Scientist: The target is a glutaredoxin domain-containing protein from Chaetocerotophycidae.

Target sequence: MKYAAIATIAIASIAGAAAFTSGKQFSRQSVALNSSAADFVQAEIAANDVVVFSKSYCPFCKKTKDLFDDLKVTPTIYELNQMDDGADIQDALLELSGQKTVPNVYIKGEHIGGNDACQAAAKDGSLQSKLGL

Starting nanobody, numbered sequentially along the chain: QVQLQESGGGLVQPGGSLRLSCSASGSNFIVNTMGWYRQALGKQRELVANINTDGRTVYIDSVKGRFTISRDNAKNMVYLQMNSLKPEDTAVYFCNAAISLDIRTGIPQRYWGQGTQVTVSS

Predicted starting complex, target first:
């Protein structure tokens, strides 16, 4: 699995304002860097058979998780609303896939889409075929 | 509460080797993906290598074949063996991990270590 094969609309937009008040513990680290979030997304997509980028309050995300549970598949799940760099990850997903919304689903490196795409693929059998079921 | 701690950085000549280590310590946590990022002076932090719980790895092209990431799940340790080091590898290296603090739900968040300096210079 190679990063060079991932087409790379290269992407870095930077939140540049570093806080100089070191030594304080604030809610989270300072502004996350887009290149770190983009790298994380691509690495997780490359390394895991099923990745669901999700928000914990999202009803369509729940439907997607239920679909995989019904298929006896356990995805790697990231709840972006619970991550300090969740917004940067979501921006990276938009750049990579063209999709900003959640759920955002990848299977074996391939962008599947959101809940509607997953449900449609399950209905016609192509989701099961991609999962090797 | 969980903390990540790196060690193993230092000064090395070109062509040399270093082994970085990172431990996750605390109580009541599960470590999912672990990885190494680096940040050279004036540059953005970038991925170096990532390793999931199953041992699958991802490397950036510039280090592939020279660096090896590995992990010890029993000790919650991740390692980066860095061989054939070049001046362009000079950076602060940060441990990063996706860690779940709720063992029942297992939903991870990302944590960072404080970084360890690697300097490749004669």
């Amino acid at each position: 699995m190679k990063y060079a094969a991932i087409a790379t609309i290269a992407i870095a937009s930077i939140a540049g304002a570093a806080a100089f008040t070191s030594g304080k513990q604030f809610s989270r680290q300072s502004v996350a860097l887009n290149s770190s979030a983009a790298d994380f997304v691509q690495a997780e997509i490359a390394a895991n058979d099923v990745v669901v980028f999700s928000k914990s309050y999202c009803p369509f995300c729940k439907k997607t998780k239920d679909l995989f549970d019904d298929l006896k598949v356990t995805p790697t799940i990231y709840e972006l609303n619970q991550m300090d760099d969740g917004a940067d990850i979501q921006d990276a997903l938009l750049e990579l896939s063209g999709q900003k919304t959640v759920p955002n689903v990848y299977i074996k490196g391939e962008h599947i889409g959101g809940n509607d795409a997953c449900q449609a693929a399950a209905k016609d059998g192509s989701l099961q075929s991609k999962l090797g079921l | 509460q969980v903390q990540l701690q790196e060690s193993g950085g230092g000064l090395v000549q070109p062509g040399g080797s270093l082994r970085l280590s990172c431990s996750a310590s605390g109580s009541n946590f599960i470590v999912n993906t672990m990885g190494w990022y680096r940040q050279a002076l004036g540059k953005q932090r970038e991925l170096v290598a990532n390793i999931n719980t199953d041992g699958r790895t991802v490397y950036i092209d510039s280090v592939k074949g020279r660096f090896t990431i590995s992990r010890d799940n029993a000790k919650n340790m991740v390692y980066l063996q860095m061989n054939s080091l070049k001046p362009e590898d000079t950076a602060v290296y940060f441990c990063n991990a996706a860690i779940s603090l709720d063992i029942r739900t297992g939903i991870p968040q990302r944590y960072w270590g404080q970084g360890t300096q690697v300097t490749v210079s004669s």

All the structures and binding changes here are predictions, not measurements.

Does the binder's N50->R variant bind the target more tightly than the starting design?

Colleague: No, predicted binding is far weaker. N50, in the binder's CDR2, rests against target A43 and hydrogen-bonds to target E44. With arginine there, no reliable bound arrangement emerges. A positive charge beside a glutamate sounds attractive, but the long side chain probably lacks room against this target helix. The starting design remains the parent.

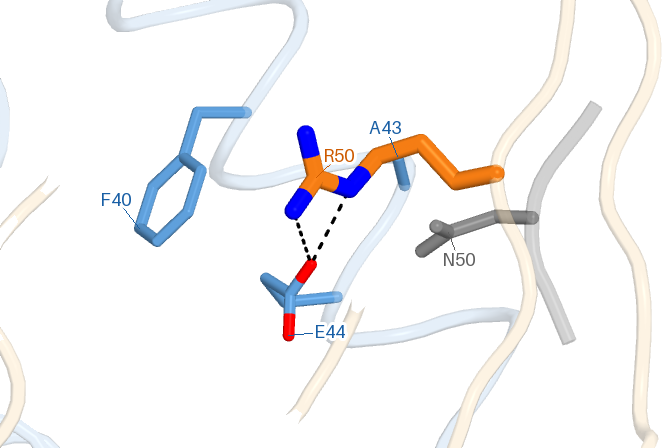
Binder N50->R with target F40, A43 and E44, showing the old side chain in gray, the new one in orange and target residues in blue. Here and below, any dashes link polar atoms that lie close in one sampled model; the text counts only contacts that most of the models share.

Scientist: Is binding preserved in the T57->A variant?

Colleague: Preserved and improved, by prediction. Neither threonine nor alanine at this CDR2 position keeps a consistent contact with the target. The binder settles differently, but the contacts don't explain the gain. T57->A becomes part of the parent.

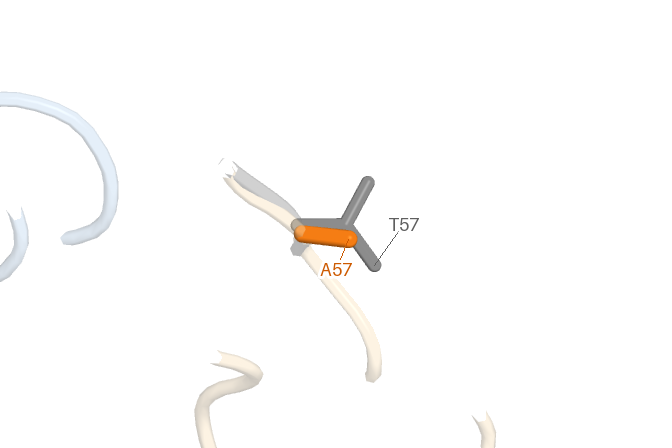
Binder T57->A, with the old binder overlaid on the new pose.

Scientist: Give me a call on G106->R: keep, cut, or indifferent?

Colleague: Indifferent; computed binding is about flat. Although the binder's placement changes, this CDR3 position has no lasting hold on the target as either glycine or arginine, so the added charge finds no regular partner. The parent keeps its glycine.

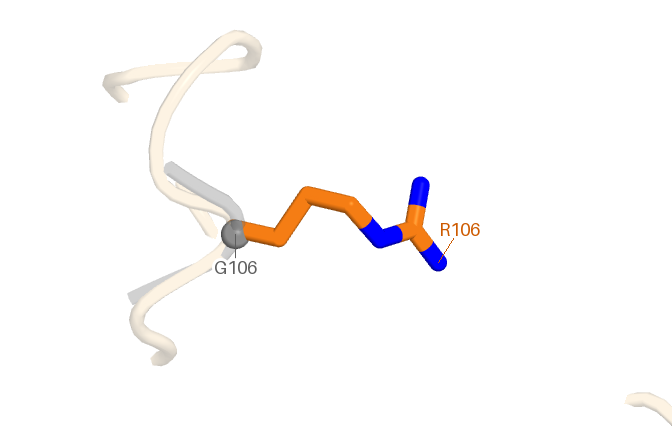
Binder G106->R, with the old binder superimposed on the new pose.

Scientist: How does N96->S compare with the parent?

Colleague: It is predicted to underperform by a wide margin. N96, at the base of CDR3, only grazes target F40, and serine gives up that touch. As the binder moves, its N50 gains a hydrogen bond to target E44, but two others go: binder N52 to target N48, and binder R56 to the backbone of target A47. That suggests N96 helps position the binding face, and it stays.

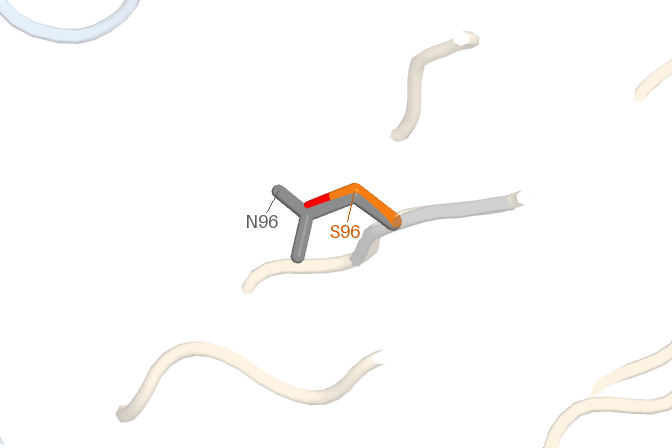
Binder N96->S, with the old binder aligned to the new pose.

Scientist: Would A98->Q help or hurt the interaction?

Colleague: Hurt, and badly, in the prediction. A98 in CDR3 lightly brushes target F40 and Y78, while the glutamine variant yields no dependable model of the complex. My inference is that a methyl group fits beside those aromatic rings and a longer, polar side chain crowds them. The parent is unchanged.

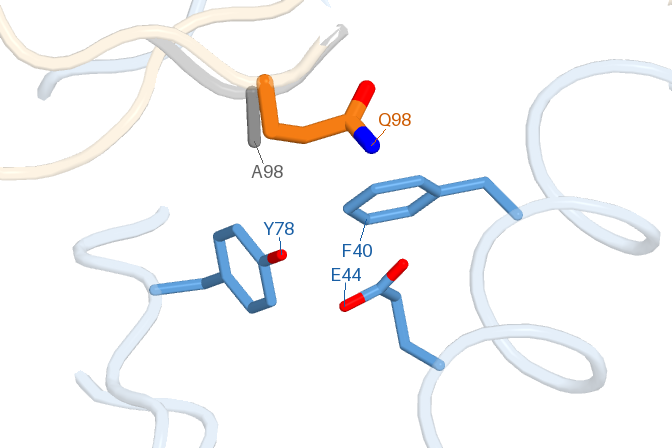
Binder A98->Q with target F40, E44 and Y78.

Scientist: Does the R104->K variant bind more tightly than the parent?

Colleague: No, modelled binding is essentially unchanged. The pose moves, but neither side chain at this CDR3 position engages the target consistently. Lysine retains the positive charge, which may be why the swap is tolerated. It isn't carried forward.

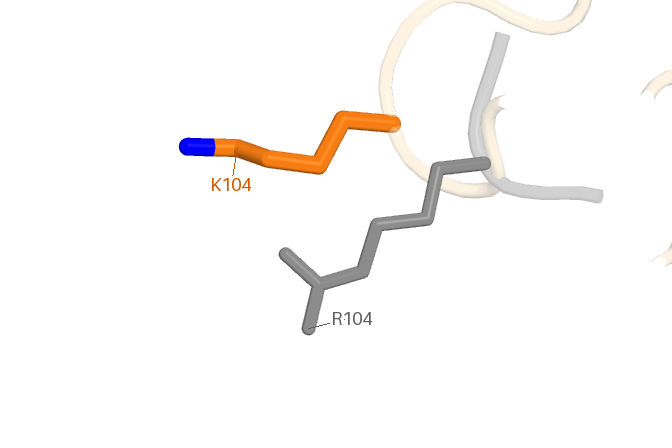
The old and new side chains of binder R104->K.

Scientist: Is binding preserved with L101->Q?

Colleague: Yes, and it is predicted to improve. L101 has no regular target contact, and glutamine just reaches target I77. The bigger changes lie elsewhere in CDR3. Binder A98 now sits against target F40, while binder S100 leans on target T76 and hydrogen-bonds to the backbone of target I77.

In exchange, binder I107 and P108 come away from target E79 and Y78, respectively, and binder Q109 loses its hydrogen bond to the backbone of target Q82. A polar residue may let the loop lie differently along the target's strand. L101->Q joins T57->A in the parent.

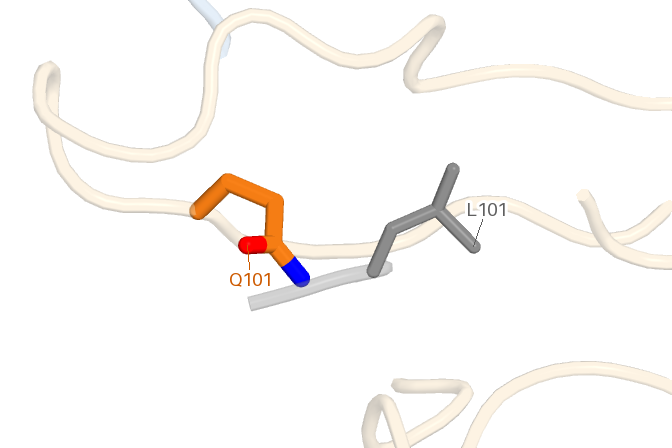
Binder L101->Q, with the old binder overlaid on the new pose.

Scientist: This trial combines D54->E, I99->V and G106->R. Keep, cut, or indifferent?

Colleague: Keep; predicted binding improves greatly. Position 54 in CDR2 has no persistent target contact with either acid. In CDR3, shortening I99 to valine removes faint contacts with target I77 and Y78. Binder G106 only skims target Q82, whereas R106 lies against target E79 and forms a salt bridge with it.

The binder also resettles. Its I107 packs against target Y78 and makes backbone-to-backbone hydrogen bonds with target I77 and E79, much as neighboring strands pair in a sheet. Binder A98 loses its packing against target F40 and Y78, and binder S100 leaves target T76. The salt bridge is a tempting explanation, but G106->R alone is neutral in an earlier parent, so no single mutation can take the credit. All three go forward.

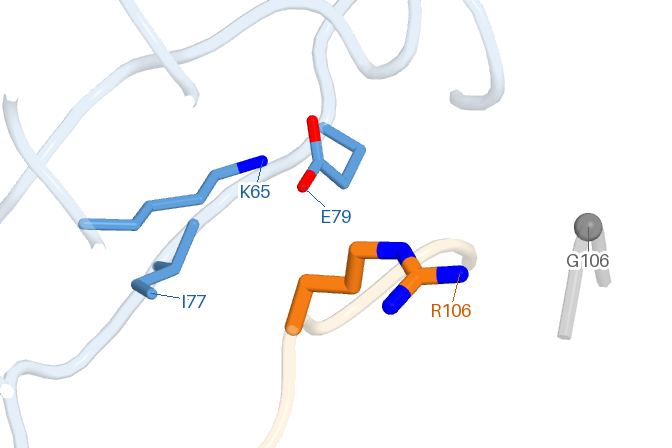
Binder G106->R with target K65, I77 and E79, the old binder overlaid on the new pose.

Scientist: Evaluate N50->L, Y59->L and R110->Y together against that parent.

Colleague: The variant is expected to fall far short. In the parent, binder N50 touches target A43, and Y59 in CDR2 has no stable target contact. R110 in CDR3 lies across target F40 and M83 and forms a salt bridge with target D85. Tyrosine cannot supply that charge, and leucine removes the polar amide at binder position 50. But the variant has no trustworthy pose, and the three effects can't be separated. None is kept.

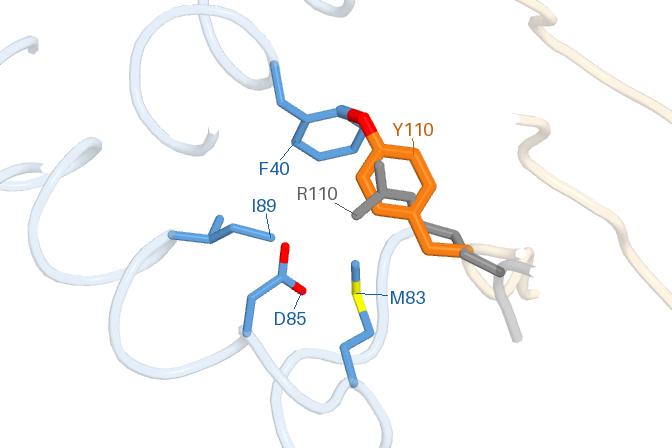
Binder R110->Y with target F40, M83, D85 and I89.

Scientist: Would R106->W help or hurt?

Colleague: Hurt, with a large drop in computed binding. Arginine both packs against target E79 and pairs with its charge. Tryptophan finds no lasting contact, and the binder shifts. A bulky, neutral ring seems a poor substitute for a flexible cation next to this glutamate, so R106 stays.

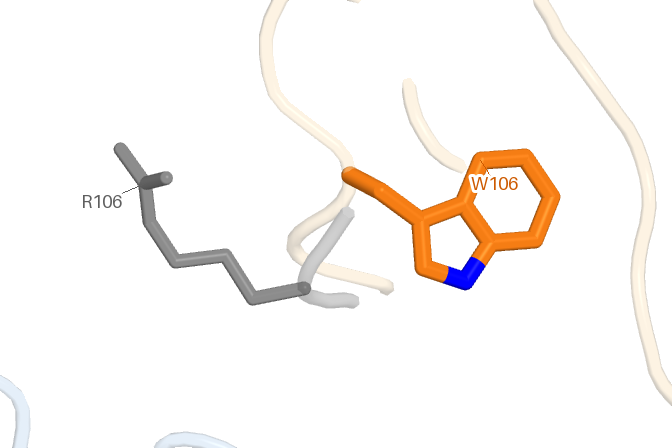
Binder R106->W, with the old binder superimposed on the new pose.

Scientist: Does Y59->V make the binder hold the target more tightly?

Colleague: No, binding is predicted to be much weaker. The tyrosine has no consistent target contact, and valine merely grazes target A7. Yet CDR3 is disturbed: binder R106 loses its packing and salt bridge with target E79, and binder I107 loses its backbone hydrogen bond with target I77. Instead, binder I107 and P108 rest against target E79 and Y78. Perhaps Y59 supports the nanobody's own structure and so affects how it docks. The parent retains it.

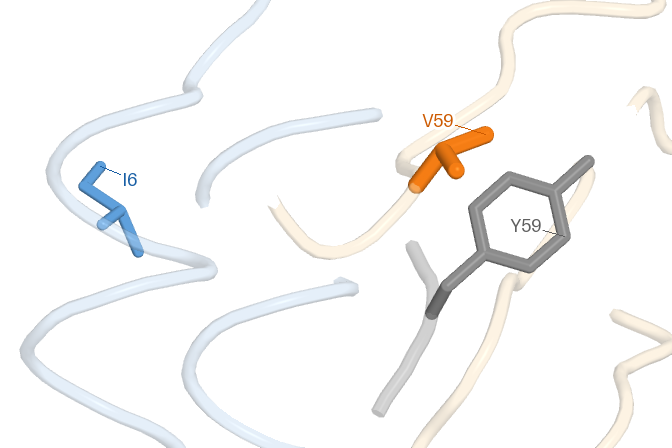
Binder Y59->V with target I6.

Scientist: Is binding preserved in the P108->H variant?

Colleague: Yes, essentially preserved, according to the prediction. Histidine sits against target Q82, as proline does. With a shift in pose, neighboring binder Q109 gains hydrogen bonds to the backbone and side chain of target D84. They bring no clear benefit, possibly because those groups would otherwise bond just as well with water. The parent keeps proline.

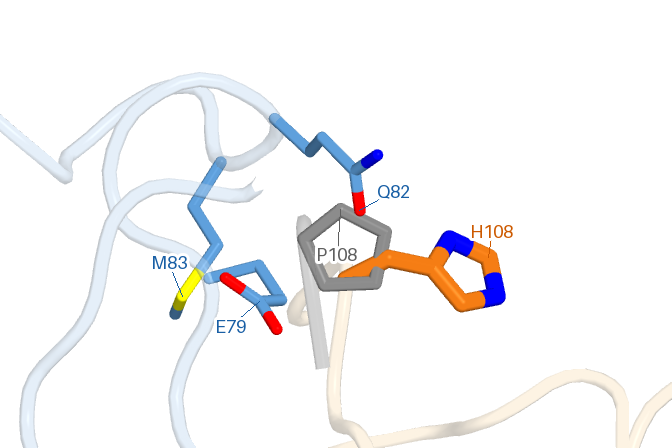
Binder P108->H with target E79, Q82 and M83.

Scientist: What's your call on R110->K: keep, cut, or indifferent?

Colleague: Cut; modelled binding worsens sharply. Lysine still lies against target F40 and M83 and still forms the salt bridge with target D85, so the local contacts don't explain it. Elsewhere, binder N52 loses its hydrogen bond to target N48, and binder V58 and R106 lose their packing against target A43 and E79. New contacts form, from binder L47, N50 and N52 to target A43, E44 and A47, respectively, but apparently don't compensate. Arginine's longer reach and broad, flat tip may hold the whole binder in a better position.

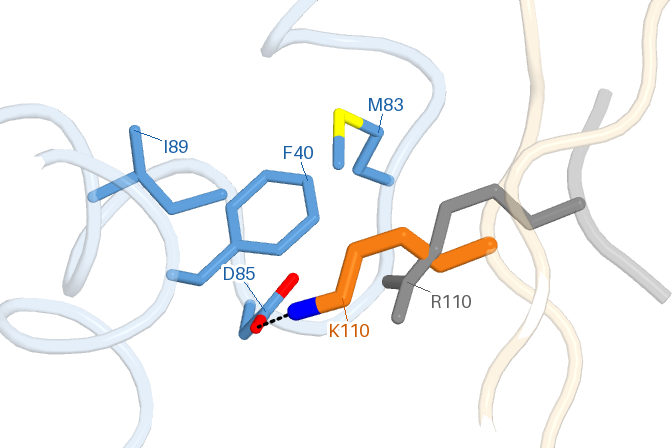
Binder R110->K with target F40, M83, D85 and I89.

Scientist: How does a trial with Y59->H, I107->T and R110->V compare with the parent?

Colleague: It heavily underperforms in the prediction. Binder position 59 still has no regular target contact. T107 touches target I77 but lacks isoleucine's backbone pairing and its packing against target Y78. V110 keeps target F40 while losing M83 and the D85 salt bridge, as one might expect of a short, uncharged side chain.

Other contacts reshuffle too: binder P108 gains packing against target Y78, for example, while binder R106 loses its packing against target E79. Both CDR3 mutations are plausible causes, and the loss of Y59 could matter too, but this trial isolates none of them. All are dropped.

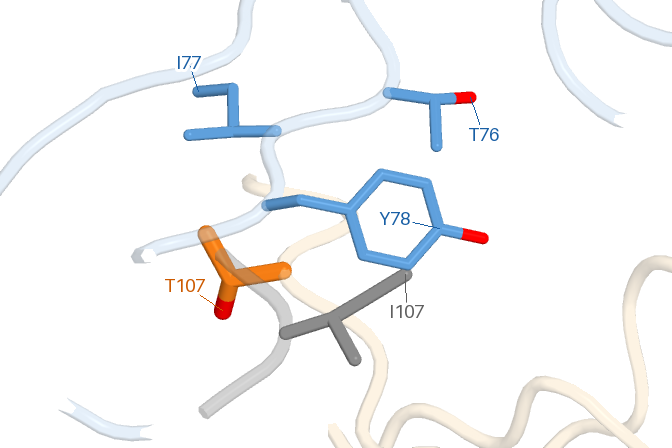
Binder I107->T with target T76, I77 and Y78.

Scientist: Would R106->K help or hurt the interaction?

Colleague: Hurt; the predicted loss is large. Despite its charge, lysine doesn't maintain arginine's contact with target E79. The binder moves, its I107 loses the backbone hydrogen bonds to target I77 and E79, and its P108 leaves target Q82. Charge alone seems insufficient. Arginine's guanidinium group can grip a carboxylate through paired hydrogen bonds, which may steady the adjacent backbone. The parent stands.

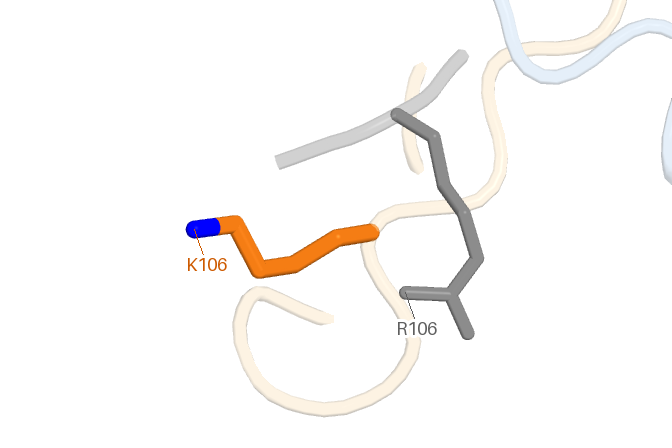
Binder R106->K, with the old binder aligned to the new pose.

Scientist: Does the R104->E variant bind more tightly than the parent?

Colleague: No, its computed binding is far weaker. Neither residue has a persistent target contact, but binder R106 loses its packing and salt bridge with target E79, and the backbone bond from binder I107 to target I77 breaks. Binder I107 now leans on target E79 and Q82, and binder P108 on target Y78. Since lysine is tolerated here in an earlier parent, the charge reversal may be responsible, either reshaping the loop or being repelled by this acidic face of the target. R104 stays.

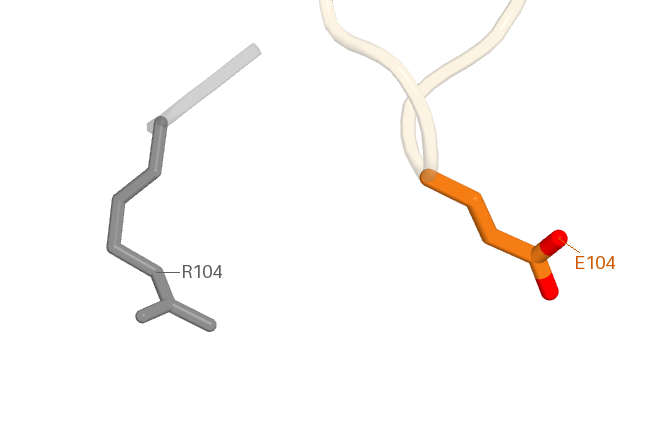
Binder R104->E, with the old binder overlaid on the new pose.

Scientist: Which design comes out best overall?

Colleague: The one carrying D54->E, T57->A, I99->V, L101->Q and G106->R. It is predicted to bind far better than the start, and its interface is modelled with confidence.

Final sequence: QVQLQESGGGLVQPGGSLRLSCSASGSNFIVNTMGWYRQALGKQRELVANINTEGRAVYIDSVKGRFTISRDNAKNMVYLQMNSLKPEDTAVYFCNAAVSQDIRTRIPQRYWGQGTQVTVSS

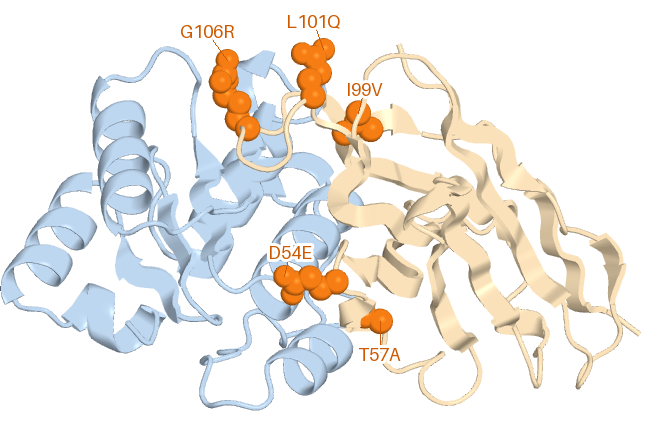
The whole final complex, with the target in pale blue, the binder in pale orange and side chains that differ from the start as orange spheres.

Scientist: So what does this target want from a binder?

Colleague: The predictions favor arginines at binder positions 106 and 110, the first paired with target E79, the second with target D85 while lying across F40 and M83. Between them, binder I107 pairs its backbone with the target strand and sets a hydrophobic side chain against target Y78.

Along the target's helix and the loop after it, the favored design is largely polar. Binder Q44 and R45 hydrogen-bond to target S35, the backbone of binder L47 to target D39, binder T33 to target E44, and binder N52 to target A47 and N48. Binder R56 pairs with target D49, while binder Y37, V58 and I60 add packing. These positions aren't varied, so their preferences remain open.

The predictions argue against long side chains at binder positions 50 and 98, lysine in place of R106 or R110, and tryptophan at 106. They also favor keeping binder Y59, N96 and a positive charge at 104, which make little or no contact with the target yet appear to keep the rest of the interface in place.